The target is a zincin-like metallopeptidase toxin domain-containing protein from Pseudomonadota: MARANGSGQLLLPENPTVLQVKHELSHYLDFKKMGFEAYRDMGRLGREASVLERLQANRSWSAYTDAERRFSIDYVNRLRGQ

The starting binder is a nanobody, numbered sequentially along its chain: QVQLVESGGGLVQPGGSLRLSCVASGFTSTSAIMNWFRQAPGKEREFVAGVLLLTGITYYADSVKGRFTVSRDDAKNTVYLQMNSLKPEDTGVYYCKRYDLVTGTSLWGQGTQVTVSS

Here is the predicted structure of the unmutated complex.
């Protein structure tokens, strides 16, 4: 399962959905491109918000279900404390 | 042609303030992360602060929290680093880096020198 723990580890269940894979790959890419310190200091909210922005900007976003899109958005909103 | 240009560096006394600017031009997307890094002579480049351009979420290295603030002016495609309560250990070349979340590409600016000295 994907983790926003600052380590950049890629953790997936045995039979992941496409969204789960894209989510984890987004964390990995952010870690690789930003470096350890910046990625760590983004905090959980920043790391998850970055992943959501990437997912929403990709053409594949419209192909996910309404439930998947809503879950992804709601997760970040809960971290913001709305 | 895409480019990042930092400015606003200079010589300042301890306790003073500076505002750095990073002007981005030629980019067509706001799905990006802008990070500030700095490098002192003989040291590795280190992270200072950053912002997600679309949402405005900011974050900071522990060494600058409470003293430095990132802000943006989207109309000017500019990110600012307001540096207050400056210390000699803040001396270095400050770089902005843009990481595009859509294309996966990163770009560095040329840097601007900040010197904090009596």
């Amino acid at each position: 399962m994907a983790r926003a723990n600052g380590s950049g580890q890629l953790l997936l269940p045995e039979n992941p959905t496409v969204l789960q894979v894209k989510h984890e790959l987004s964390h990995y890419l952010d870690f690789k491109k930003m470096g350890f310190e910046a990625y760590r200091d983004m905090g959980r909210l920043g790391r998850e918000a970055s992943v959501l922005e990437r997912l929403q900007a990709n053409r594949s976003w419209s192909a996910y279900t309404d439930a998947e899109r809503r879950f992804s958005i709601d997760y970040v909103n809960r971290l913001r404390g709305q | 042609q895409v480019q990042l240009v930092e400015s606003g560096g200079g010589l300042v006394q301890p306790g003073g303030s500076l505002r750095l600017s990073c002007v981005a031009s030629g980019f067509t997307s706001t799905s990006a992360i802008m990070n500030w890094f700095r490098q002192a002579p003989g040291k590795e480049r280190e992270f200072v602060a950053g912002v997600l351009l679309l949402t405005g979420i900011t974050y900071y290295a522990d060494s600058v929290k409470g003293r430095f603030t990132v802000s943006r002016d989207d109309a000017k495609n500019t990110v600012y680093l307001q540096m207050n309560s400056l210390k000699p250990e803040d001396t270095g070349v400050y770089y902005c880096k843009r990481y595009d979340l859509v294309t996966g590409t990163s770009l560095w600016g040329q840097g601007t020198q900040v010197t904090v000295s009596s």

The site is mostly helical. The binder's CDR2 lies along the target's Leu45, Ala49, Ser50 and Glu53, while CDR3 meets Asp30, Lys33, Met34 and Arg54. The binder's framework Phe47 rests against Glu37, Ala38 and Asp41. Every structure here, and every gain, loss or tie, is computed rather than measured. Each round mutates the best design so far, which we call the template.

Round one pairs Asn35Asp with Leu101Phe, and the modelled complex appears far less stable than the template. No reliable pose emerges, so there are no new contacts to inspect. The binder's Asn35 only grazes the target's Met34 and Ala38, while Leu101 leans on Arg54. A new charge in that sheltered-looking spot at 35 could be costly, but the pair cannot be separated.

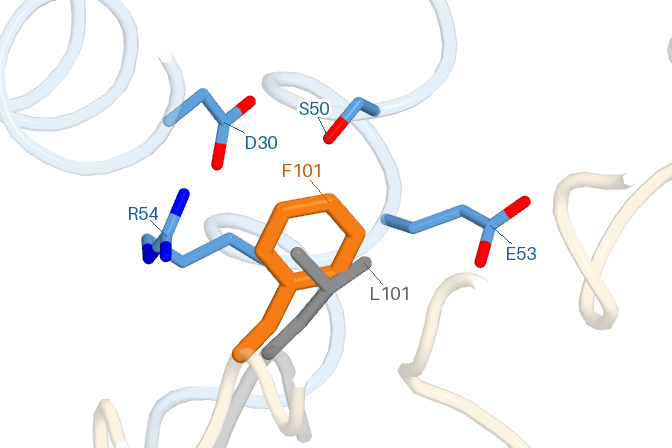
Leu101Phe overlaid on the template's pose near Ser50, Glu53 and Arg54, with the old side chain gray, the new one orange and target residues blue. Dashes in these pictures mark polar contacts in a single prediction; the text follows the consensus of the predictions, so the two can differ.

Round two's variant, Ile33Thr, Leu52Met, Leu54Val and Tyr59Pro, is predicted to lower affinity sharply. It has no dependable placement. All four original side chains touch the target, with the binder's Leu52 against Ala49, Ser50 and Glu53, and Tyr59 against Met34, Asp41 and Met42. Proline removes that ring and may distort the strand too.

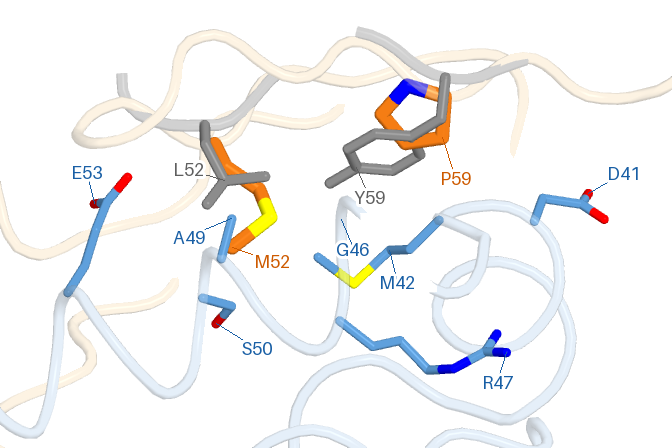
Leu52Met and Tyr59Pro overlaid on the template's pose near the target's Asp41, Met42, Ala49 and Ser50.

Under Ile57Phe and Gly104Thr in round three, predicted binding is about the same. The ring at 57 keeps the target's Leu45 and trades Arg80 for Gly46. Thr104 loses glycine's backbone hydrogen bond to the target's Lys33 and only brushes its neighbors. Hydrogen bonds from the binder's Thr55 to Glu53 and Tyr99 to Asp30 also go, and the contacts do not show what compensates. The template stays.

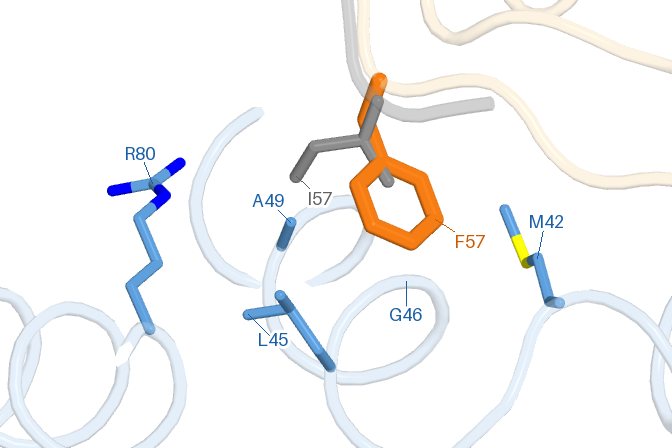
Ile57Phe beside the target's Leu45, Gly46 and Arg80.

For the binder carrying Tyr99Val and Leu101Tyr in round four, modelled association is strongly disfavored. Its pose is unresolved. The binder's Tyr99 lies against the target's Asp30, Lys33 and Met34 and hydrogen bonds to Asp30 and Arg54. A short valine may not span that surface, though the larger residue at 101 could contribute.

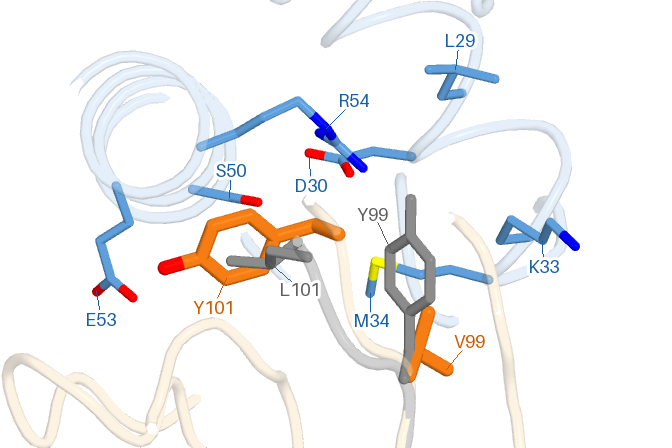
Tyr99Val and Leu101Tyr overlaid on the template's pose near the target's Asp30, Lys33, Met34 and Arg54.

Round five combines Thr55Leu, Ile57Val, Leu101Phe and Gly104Asn, and predicted affinity is higher, making this the new template. Where Thr55 offered a hydrogen bond to Glu53, Leu55 nestles against the target's Ala49, Leu52 and Glu53, with backbone hydrogen bonds to Glu53 and Arg80. Val57 touches Leu45 and Ala49. Phe101 spreads across Ser50, Glu53 and Arg54, and Asn104 exchanges the bond to Lys33 for one to Arg54.

The backbone of binder residues 32, 53 and 54 now also bonds to the target's Glu53, while Phe47 lets go of Glu37 and Tyr99 loses its bond to Asp30. Broader nonpolar contact around a well-held glutamate plausibly explains the gain. Phe101 is evidently tolerated here, which casts suspicion on Asn35Asp in round one.

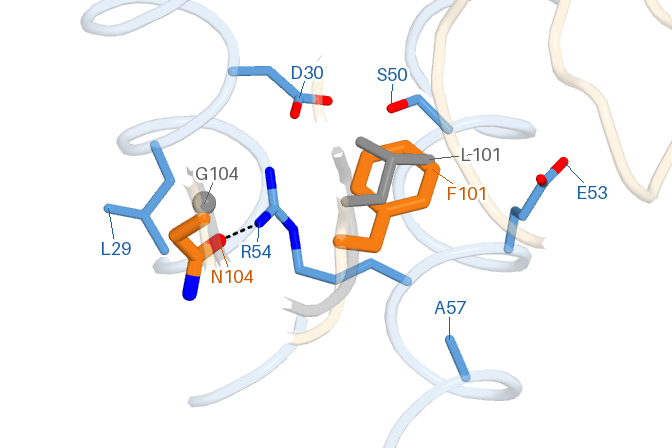
Leu101Phe and Gly104Asn beside the target's Ser50, Glu53 and Arg54.

Carrying Ala32Arg, Ile33Phe, Leu55Tyr and Tyr99Phe, round six's complex is computed to be much less stable. No trustworthy pose results. Three binder side chains grow, including those at 32 and 55, whose backbones hold the target's Glu53, so crowding is possible. Phe99 also lacks a hydroxyl for bonding to Arg54.

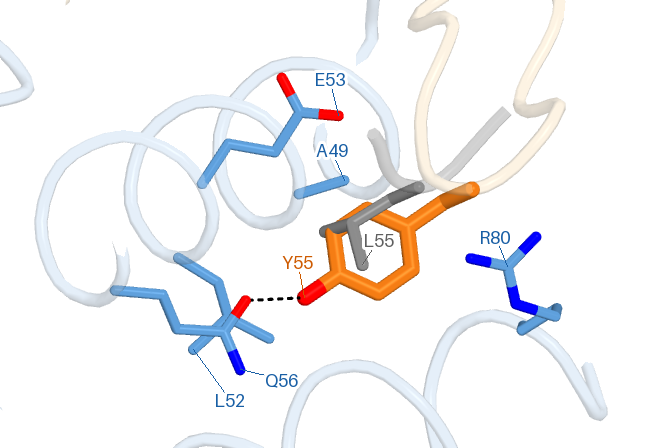
Leu55Tyr beside the target's Ala49, Leu52, Glu53 and Arg80.

Round seven's variant, Ala32Asn, Leu52Phe, Leu53Gln and Asn104Leu, is expected to weaken affinity greatly. It finds no convincing position. The mutations alter binder residues that bond to the target's Glu53, put a ring where leucine fits against Ala49 and Ser50, and remove the amide facing Arg54. Any of these might matter.

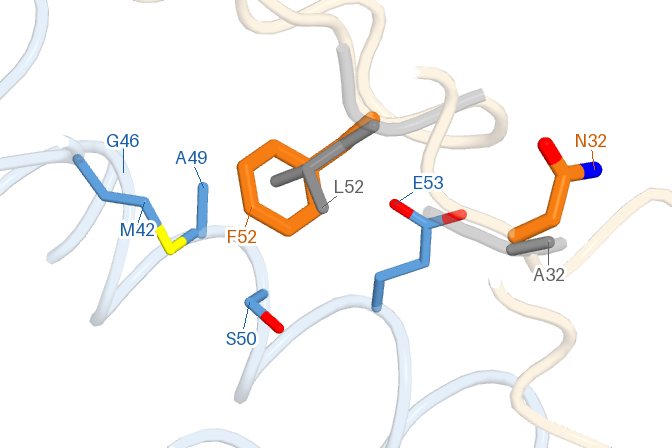
Leu52Phe and Ala32Asn beside the target's Ala49, Ser50 and Glu53.

With Leu54Gly and Lys97Gln in round eight, predicted binding is worse. Gln97 preserves the hydrogen bond to the backbone of the target's Lys33. Gly54 keeps its backbone bond to Glu53 but has no side chain to lay against it, and binder residues 32 and 53 lose their bonds to that glutamate. Despite some new packing elsewhere, a more flexible CDR2 may hold it less well.

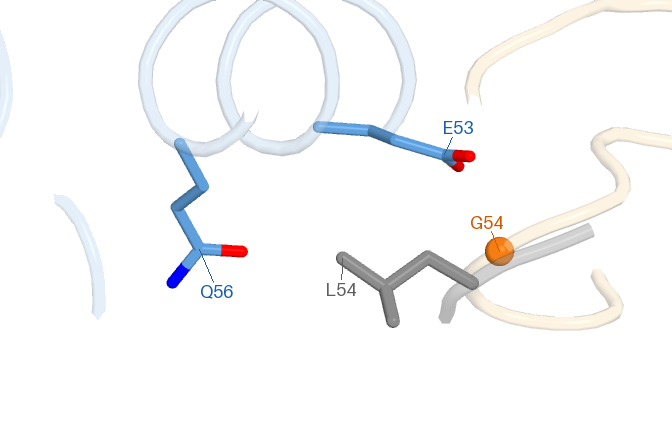
Leu54Gly beside the target's Glu53 and Gln56.

Round nine brings Ser31Gln and Tyr59Arg, and modelled association falls far behind the template. The placement is uncertain. The binder's Ser31 hydrogen bonds to the target's Glu53, and Tyr59 covers Asp41 and Met42. Arginine might seem a natural partner for Asp41, but it may be a poor substitute for a ring against methionine, and glutamine may be too long at 31.

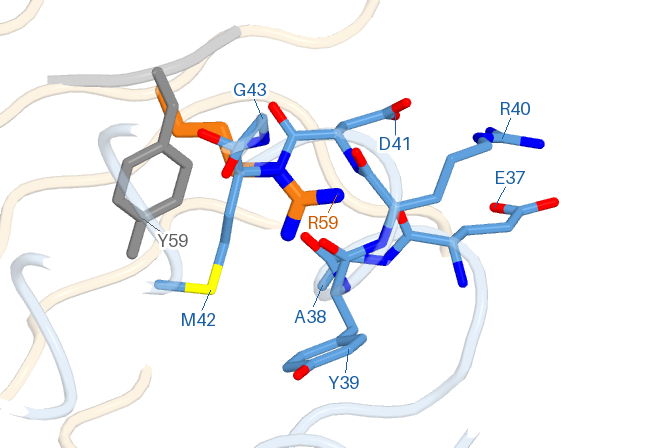
Tyr59Arg overlaid on the template's pose near the target's Ala38, Asp41 and Met42.

With Leu55Phe and Phe101Thr in round ten, computed affinity is far lower. Phe55 touches the same target residues as leucine, but its backbone bond to Glu53 is gone, as is that of the binder's Leu53. Thr101 bonds through its backbone to the target's Arg54 and still rests against it, yet abandons Ser50 and Glu53. Both mutations seem to loosen the hold around Glu53.

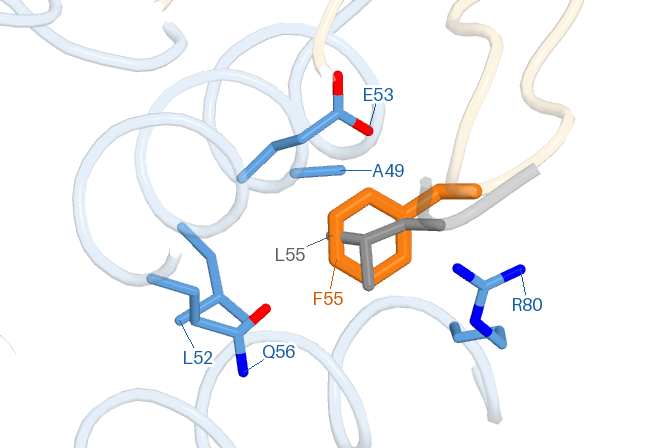
Leu55Phe beside the target's Ala49, Leu52, Glu53 and Arg80.

Carrying Asn35Asp, Leu52Phe, Val57Asp and Asn104Arg in round eleven, the modelled complex looks far less stable. No clear pose forms. Asp57 would put a charge against the target's nonpolar Leu45 and Ala49, and Arg104 would face the like-charged Arg54. The other two mutations have each appeared in an earlier setback.

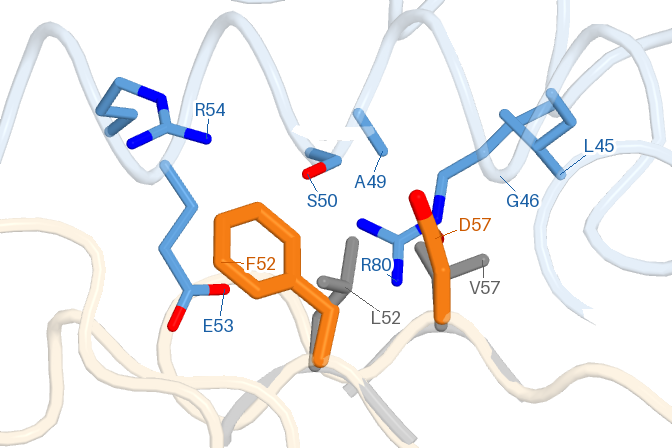
Leu52Phe and Val57Asp overlaid on the template's pose near the target's Leu45, Ala49 and Ser50.

Round twelve's variant, Leu52Glu and Val102Leu, is predicted to cut affinity steeply. It too cannot be placed reliably. Glutamate would replace the binder's nonpolar contact with Ala49 and Ser50 by a negative charge near the target's Glu53. That seems the likelier problem, although enlarging Val102 against the target's Ala57 may also hurt.

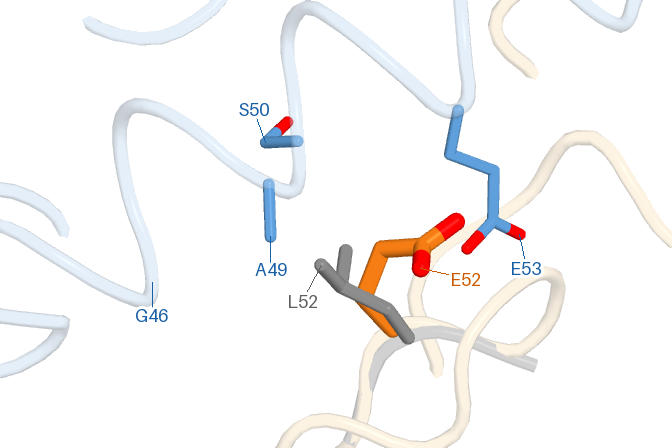
Leu52Glu overlaid on the template's pose near the target's Ala49, Ser50 and Glu53.

Under Tyr99Leu and Ser106Phe in round thirteen, predicted binding is better, and the variant becomes the template. Leu99 gives up tyrosine's contact and hydrogen bond with the target's Arg54 but stays against Lys33. Phe106 joins it there, where serine made no lasting contact. The binder's Asn104 now also touches Leu29, and Phe47 regains Glu37. Lysine's long hydrocarbon stem suits nonpolar neighbors, which may outweigh the lost bond.

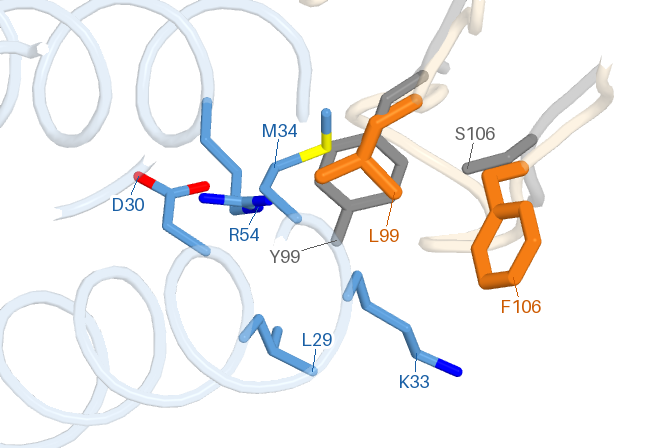
Tyr99Leu and Ser106Phe beside the target's Lys33, Met34 and Arg54.

For round fourteen's binder, carrying Leu54Lys, Phe101Tyr, Asn104Asp and Phe106Val, modelled association is on par with the template, which stays. Lys54 adds a hydrogen bond to the target's Gln56, and Tyr101 adds one to Ser50. Asp104 forms a salt bridge with Arg54, and Val106 still reaches Lys33. Meanwhile binder residues 31 and 32 lose their bonds to Glu53. Those losses, and the cost of stripping water from polar groups, may cancel the additions.

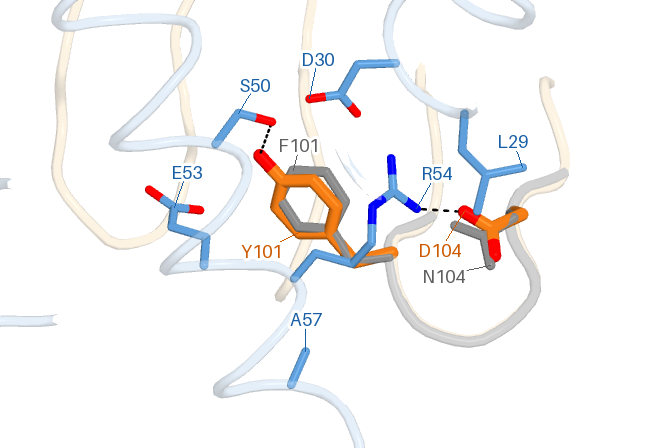
Phe101Tyr and Asn104Asp beside the target's Ser50, Glu53 and Arg54.

With Tyr59Asn and Leu99Trp in round fifteen, expected affinity is much lower. No credible pose remains. Asparagine probably cannot cover the target's Asp41 and Met42 as tyrosine does, and tryptophan may be too large for leucine's place beside Lys33.

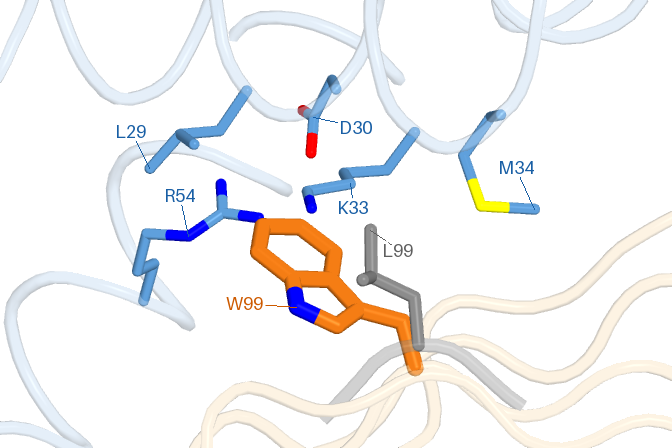
Leu99Trp overlaid on the template's pose near the target's Asp30, Lys33 and Met34.

Carrying Ile33Ala and Leu54Lys in round sixteen, the modelled complex appears more stable, and both mutations are kept. Ala33 has only a faint contact with the target's Met34, which the binder's Phe101 now reaches while leaving Ser50. The binder's Tyr59 also parts from Asp41. Lys54 retains leucine's packing and backbone bond with Glu53. Its positive charge may suit that glutamate, and alanine may make room for Phe101, but neither effect is isolated.

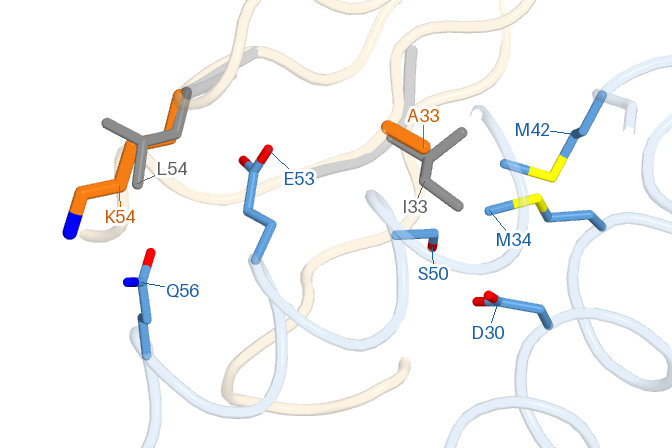
Leu54Lys and Ile33Ala beside the target's Met34, Glu53 and Gln56.

This is the best design overall, with a confidently modelled interface and predicted binding far better than at the start. It carries Ile33Ala, Leu54Lys, Thr55Leu, Ile57Val, Tyr99Leu, Leu101Phe, Gly104Asn and Ser106Phe.

Its sequence is: QVQLVESGGGLVQPGGSLRLSCVASGFTSTSAAMNWFRQAPGKEREFVAGVLLKLGVTYYADSVKGRFTVSRDDAKNTVYLQMNSLKPEDTGVYYCKRLDFVTNTFLWGQGTQVTVSS

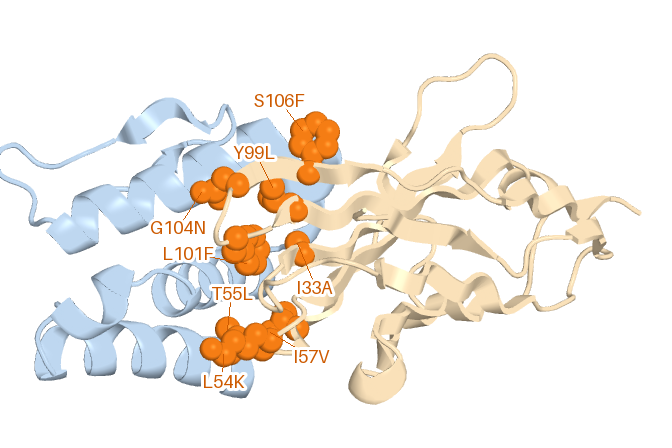
The final complex, with the target pale blue, the binder pale orange and side chains that differ from the start as orange spheres.

The predictions favor a binder that surrounds the target's Glu53 with hydrogen bonds, from Ser31 and the backbone at 32, 54 and 55, and covers the nearby helical surface with nonpolar side chains. In CDR2, that means leucine at 52 and 55, a nonpolar residue such as valine at 57, a long side chain at 54, and Tyr59 against the target's Met42. The binder's Phe47 covers Glu37, Ala38 and Asp41. CDR3 does best with Lys97, Leu99 and Phe106 around the target's Lys33, a ring at 101 across Met34, Glu53 and Arg54, and asparagine or aspartate at 104 facing Arg54. A small residue at binder position 33 fits with that ring.

The same predictions argue against replacing the binder's Leu52 or Tyr59, adding acids at 35 or 57, putting rings at 55, or shrinking 54 to glycine or 101 to threonine. These warnings all come from combined mutations, so each is tentative. Extra polar contacts bring no predicted gain in the variant that also gives up bonds to the target's Glu53.